Minibinder edits against a Spirochaetales stress responsive protein

A tyrosine on one of the target's strands, offering both an aromatic face and a hydroxyl, sits in the middle of the site considered here. The target is a stress responsive protein from Spirochaetales, possibly one domain of it, and the binder is a 78-residue minibinder. All structures and outcomes are model predictions, untested by experiment.

Target sequence: MISHNVFFELKNDSEEAVSKLISECHKYLKPIEGIIYFIAGSMHEEHDRDVNVRDYHVATHVTFRNQEAHDKYQIHPLHNEFAERNKDNWKSVRVFDWLPDYNC

Starting binder: GEELSASGLSREKREEALQLLVQMAALVSGGPNRPYSIAEDATVKEMRVVAAIMALFVSPEYRPEFERLKREFLRVLQ

Folding the sequences together gives this model.
Amino acid sequence: MISHNVFFELKNDSEEAVSKLISECHKYLKPIEGIIYFIAGSMHEEHDRDVNVRDYHVATHVTFRNQEAHDKYQIHPLHNEFAERNKDNWKSVRVFDWLPDYNC
Amino acid sequence: GEELSASGLSREKREEALQLLVQMAALVSGGPNRPYSIAEDATVKEMRVVAAIMALFVSPEYRPEFERLKREFLRVLQ
């Protein structure tokens, strides 16, 4: 399994723009096959300790079954459409991929 | 009767575990209209990993109920 995590920093960071991007994640990313667990949401603004990363507005988490599922997701037409529709408002996009420990 | 999956878990217990995992996901999302998905064909091993990942996202408000559901989920998988 692969844990795939994406943090979007937006140019227009209005509540409407944040909500729209989350909607777009559900419409275009969530339906892609090969996903075990999907969730999207916004930065928790009340958490402001020094170790909190706060320079983003929307996050997505995807658990993929395997490398093949991840690779197919990345080239999927819906993924491409999501990017084309939304990339003009992205100030930065940061990706944190990690491998879950199967001993849990 | 029980039907065993590849993991050795009965079909009934696997379904019970999946239903608990869905309840945990609803708590993490903060309500029934919040967006998440869980694969209905997730294996026992995949479900355990996803439950651990969900704990990273659960807010403090819902954590006591989440931990109660997680204990039940793990008990069903024993």

That tyrosine is the target's Tyr37. The binder's second helix lies across it, with Val50, Ile53, Met54 and Phe57 all in contact. Alongside, the binder's Ser37 and Ala39 make backbone hydrogen bonds with the target's Phe38 and Ile36, while its Asp41 and Glu46 form salt bridges with the target's Arg65. Each step edits the current lead, initially this design.

After F57Q, the binder is predicted to hold the target more tightly than the starting design does. Phe57, in the second helix, rests against the target's Tyr37, Ile39 and His61. Glutamine gives up the latter two contacts but stays against Tyr37 and adds a hydrogen bond to it, which probably outweighs the lost nonpolar surface. This variant becomes the current lead.

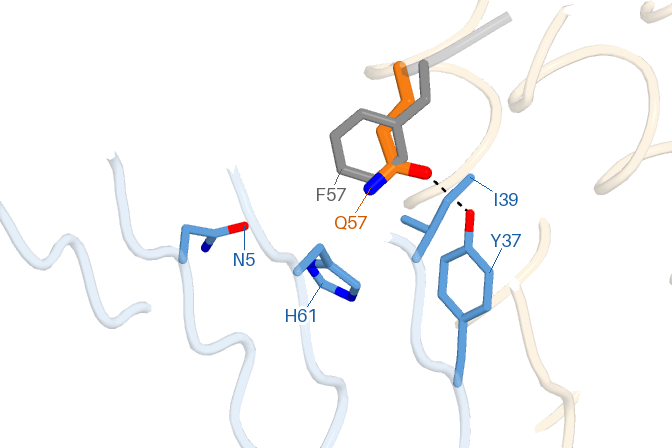
F57Q beside the target's Tyr37, Ile39 and His61, with the old side chain in gray, the new one in orange and target residues in blue. Dashes in these pictures mark polar contacts in a single prediction; the discussion ignores those that don't recur across predictions.

The next step models V28L/A39M/M54L, which appears to impair binding severely. In the lead, first-helix Val28 meets the target's Ile39, loop residue Ala39 lies against and hydrogen-bonds to Ile36, and Met54 touches Tyr37. The variant has no reliable placement on the target. Methionine may crowd the backbone pairing at position 39, but the three edits cannot be separated, and none is kept.

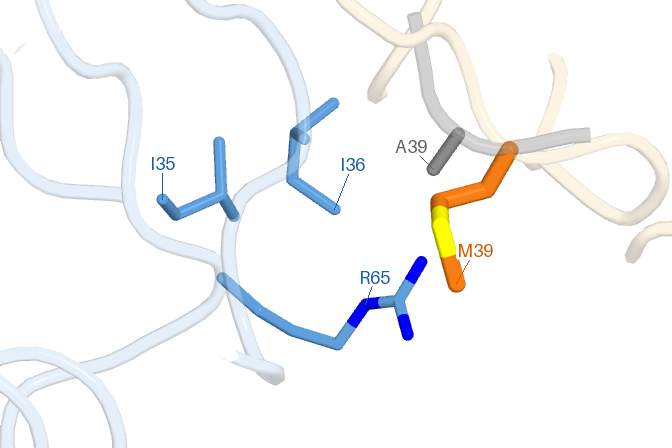
A39M near the target's Ile35, Ile36 and Arg65, with the variant laid onto the earlier pose.

L56F makes the binder no better and no worse at binding, by prediction. Leu56 in the second helix leans on the target's Trp98, whereas phenylalanine finds no lasting partner. The binder's Pro35 also loses a backbone hydrogen bond to Ala40, and Glu46 gains packing against Arg65. Either these shifts balance or the Trp98 contact contributes little. Leucine stays.

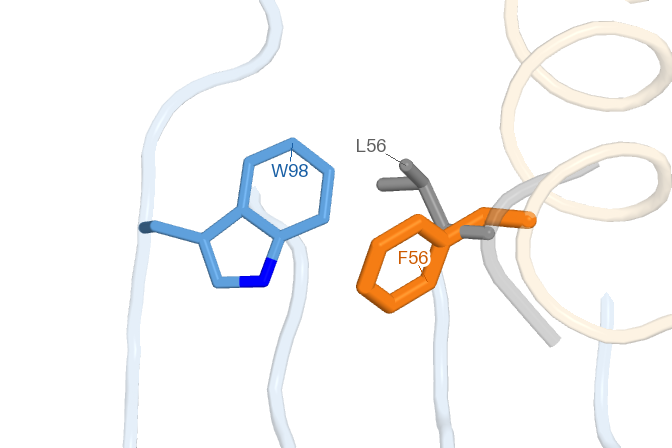
L56F beside the target's Trp98.

Variant E46D shows a loss in predicted affinity. Glu46, in the second helix, lies against the target's Met1 and Ile36 and pairs with Arg65. Aspartate keeps all of these, so the contacts alone do not explain the loss. Being one methylene shorter, it may reach the arginine with poorer geometry. The lead keeps glutamate.

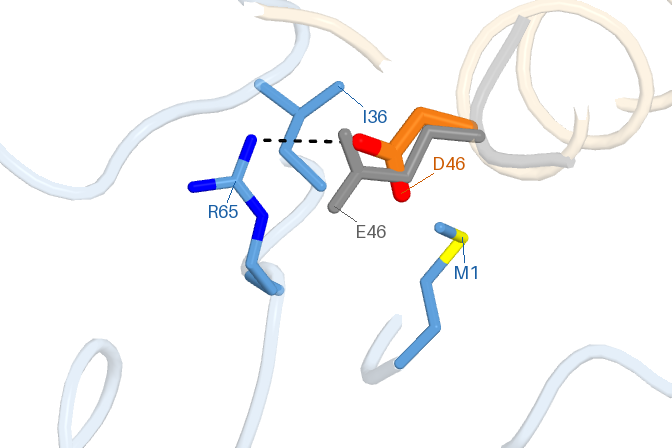
E46D among the target's Met1, Ile36 and Arg65.

After E46K, the binder is expected to hold the target far more loosely than the current lead does, and no dependable complex emerges. Lysine could still offer an aliphatic stem to Met1 and Ile36, but it puts a positive charge where Arg65 had an acidic partner. Repulsion is a likely cause, and the edit is dropped.

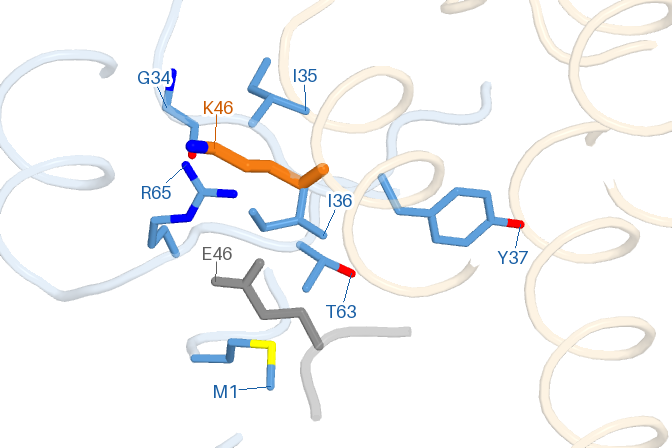
E46K near the target's Met1, Ile36 and Arg65, with the variant laid onto the earlier pose.

Modelled next, Q57D appears to impair binding sharply, leaving the binder's position uncertain. Gln57 both touches and hydrogen-bonds to the target's Tyr37. Aspartate is shorter and charged, so it may fall short of that bond while being costly to bury. Since phenylalanine is also tolerated here, the position seems to suit a larger, neutral side chain. Gln57 remains.

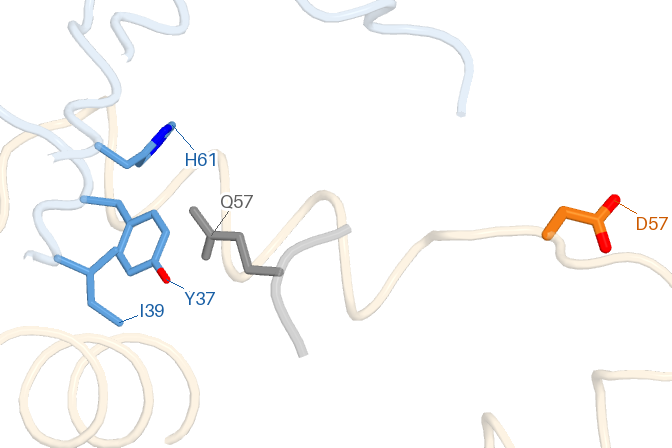
Q57D near the target's Tyr37, Ile39 and His61, with the variant laid onto the earlier pose.

I53Y makes the binder bind much worse in the prediction, with no settled arrangement on the target. Ile53 projects from the second helix into the space between the target's Tyr37, His61 and Trp98. A tyrosine ring is probably too large to fit among three other rings, and the edit is set aside.

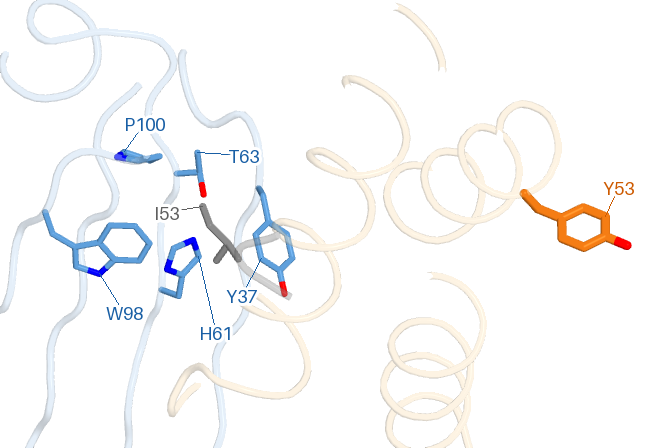
I53Y among the target's Tyr37, His61 and Trp98, with the variant laid onto the earlier pose.

Variant A42E/V49T/V50A gives a large loss in computed affinity and cannot be placed with confidence. In the lead, loop residue Ala42 only grazes the target's Ile36 and Arg65. On the second helix, Val49 sits against Met1, Pro100 and Tyr102, and Val50 against Tyr37. Making one valine polar and shrinking the other plausibly weakens this nonpolar patch, though the new glutamate could also be responsible. The lead is unchanged.

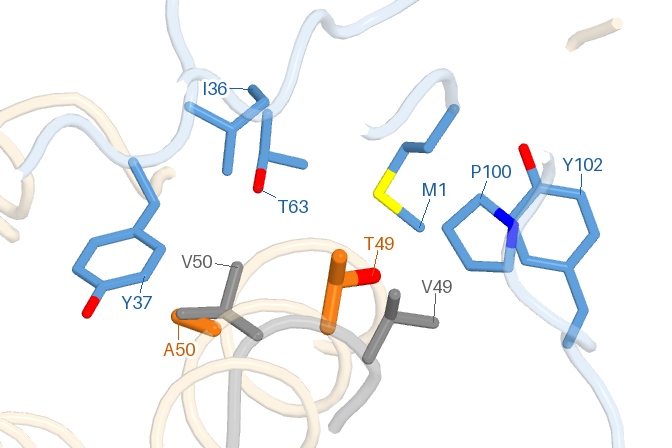
V49T and V50A near the target's Met1, Tyr37, Pro100 and Tyr102, with the variant laid onto the earlier pose.

After E46N, the predicted hold on the target is far looser than the current lead's, again without a trustworthy complex. Asparagine is about the size of aspartate but cannot form a salt bridge with the target's Arg65. Together, the edits at position 46 suggest that negative charge matters most and length second. Glu46 is retained.

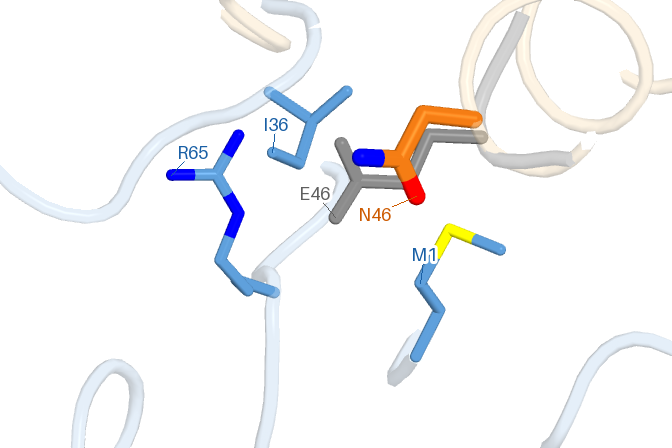
E46N near the target's Met1, Ile36 and Arg65, with the variant laid onto the earlier pose.

The following step models A6P/I53T/P60R, which appears to enhance binding greatly. Loop position 6 has no persistent target contact before or after. Thr53 keeps isoleucine's contacts with the target's Tyr37 and His61 but lets go of Trp98. In the third helix, Pro60 rests on His47, which arginine only brushes. The binder's strand residue Ile38 also comes to lie against Tyr37. A smaller residue at 53 may let the binder settle closer, but no edit is tested alone, so the gain belongs to the set. All three enter the current lead.

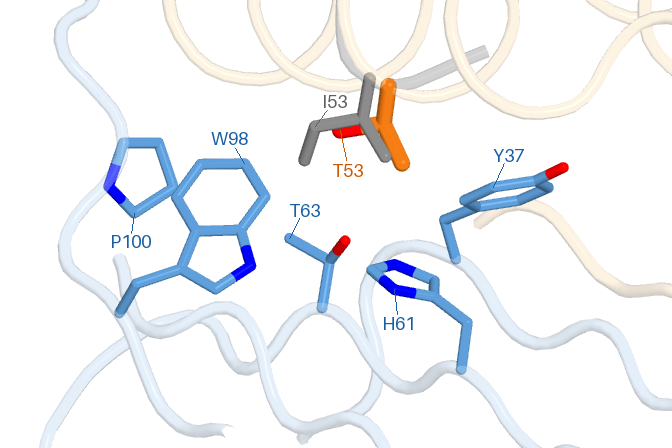
I53T among the target's Tyr37, His61 and Trp98.

P32M makes the binder bind far worse, according to the model. Neither proline nor methionine at this loop position has a stable target contact, yet the binder's Ile38 comes away from Tyr37. Proline restricts the backbone and may help shape the loop leading into the binder's strand, which would make the effect indirect. Pro32 stays.

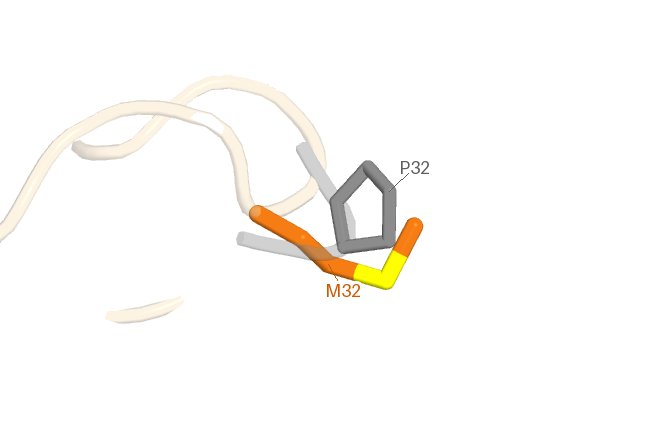
P32M, with no target residue close enough to be drawn.

Variant E3P/P32M/E67D shows a large loss in predicted affinity. Loop positions 3 and 32 and third-helix position 67 make no regular contact with the target in either form, and the binder's Ile38 again leaves Tyr37. P32M alone already gives a large loss, so this says little about the other two edits. None is adopted.

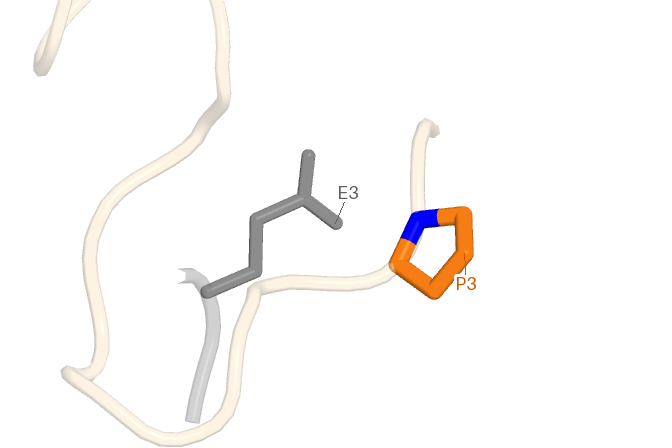
E3P, with the old binder laid onto the new pose and no target residue close enough to be drawn.

After K45E, the binder is predicted to hold the target much more loosely than the current lead does. Lys45, in the second helix, only skims the target's Met1 and Tyr102. Glutamate settles against Tyr102 and Cys104, and Glu46 gains packing on Arg65, but Ile38 loses Tyr37. The charge reversal may shift the helix, although the contacts do not clearly account for so large a drop. Lysine is kept.

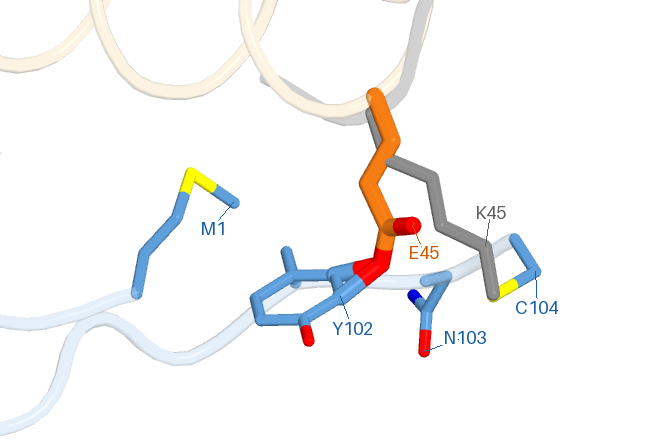
K45E near the target's Met1, Tyr102 and Cys104.

When Y36V is modelled, binding appears strongly impaired. The binder's strand residue Tyr36 lies on the target's Ile39 and makes a backbone hydrogen bond to Lys30. Valine keeps the Ile39 contact, but the hydrogen bond goes, as does Ile38's contact with Tyr37. The large ring may help hold the strand in position, and it stays in the lead.

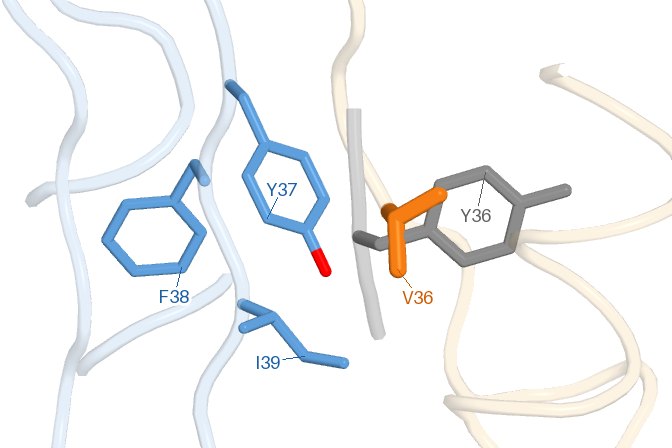
Y36V beside the target's Tyr37, Phe38 and Ile39.

Y36V/K45E/V50I makes the binder's predicted binding much worse. Val36 touches the target's Tyr37 and Ile39 but lacks the bond to Lys30, Glu45 lies against Met1 and Tyr102, and Ile50 meets Tyr37 as valine does. Glu46 gains packing on Arg65, while Ile38 loses Tyr37. The first two edits each cost heavily alone, so V50I can be judged only as failing to rescue them. The lead stands.

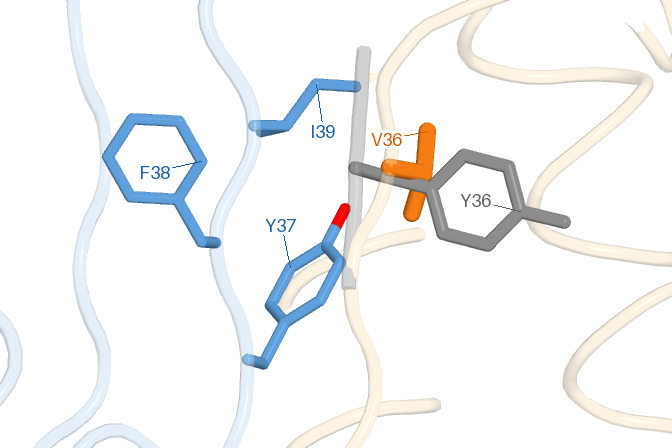
Y36V, from the triple variant, beside the target's Tyr37, Phe38 and Ile39.

Variant S37A gives a large loss in computed affinity. Alanine preserves this strand residue's contact with the target's Lys30 and its backbone hydrogen bond with Phe38, and Glu46 gains packing on Arg65. Both strand neighbours lose contacts, however: Tyr36 its bond to Lys30, and Ile38 its contact with Tyr37. The serine hydroxyl may steady the local conformation. Ser37 remains.

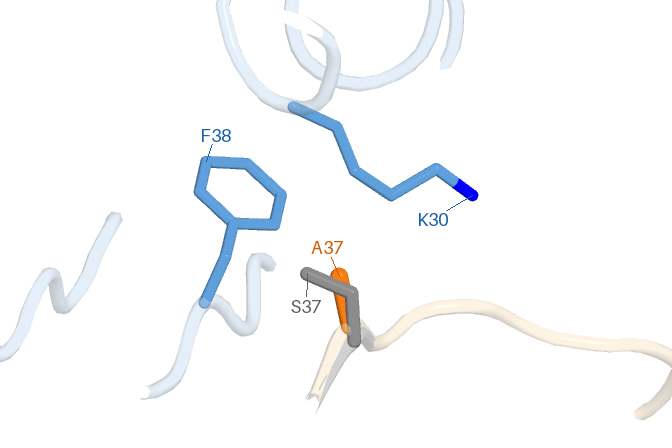
S37A beside the target's Lys30 and Phe38.

After E3P, the binder is expected to hold the target far more loosely than the current lead does. Neither residue at this N-terminal loop position stays in touch with the target, yet the binder's Tyr36 loses its bond to Lys30 and Ile38 leaves Tyr37. No direct contact explains this, and the edit is not kept. That so remote an edit has this effect suggests the lead's modelled fit is easily disturbed, so local explanations for the similar losses above deserve caution.

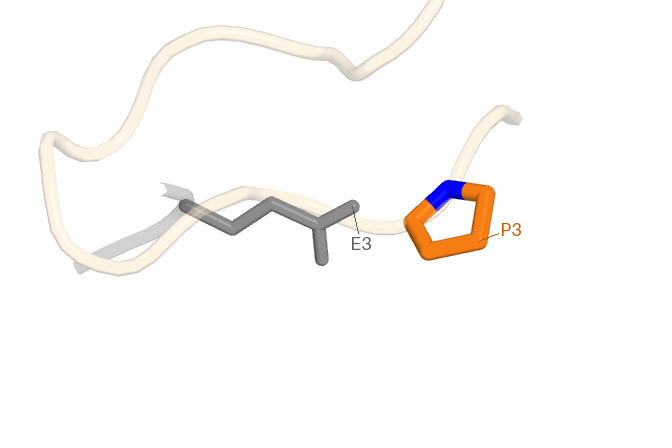
E3P on its own, with the old binder laid onto the new pose and no target residue close enough to be drawn.

The best design overall carries A6P/I53T/F57Q/P60R. It is predicted to bind far better than the starting design, and its interface is modelled with confidence.

Final binder: GEELSPSGLSREKREEALQLLVQMAALVSGGPNRPYSIAEDATVKEMRVVAATMALQVSREYRPEFERLKREFLRVLQ

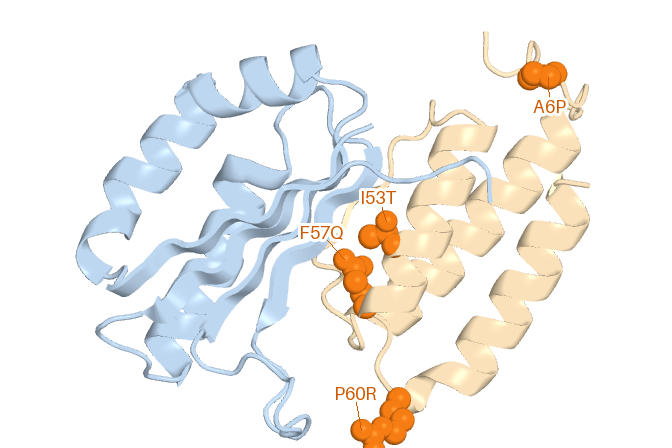
The final complex, with the target in pale blue, the binder in pale orange and side chains that differ from the start as orange spheres.

The predictions favor a binder that surrounds the target's Tyr37, with nonpolar side chains at binder positions 38, 50 and 54, a neutral hydrogen-bonding glutamine at 57, and a compact residue such as threonine at 53. They disfavor aspartate at 57 and tyrosine at 53. The target's Arg65 calls for an acid at 46, preferably glutamate, rather than a neutral or positive residue. Asp41 supplies a second salt bridge and Val49 covers Met1, Pro100 and Tyr102, though neither is tested alone. Contact with Trp98 appears less important.

The predictions also favor preserving the backbone pairing of binder residues 37 and 39 with the target's Phe38 and Ile36, and keeping the binder's Tyr36, Ser37, Pro32, Lys45 and Glu3. Every weaker variant of the best design loses the contact between binder Ile38 and target Tyr37, which makes it a useful sign of the preferred fit, though not a proven cause. Residues away from the interface should not be assumed free to change.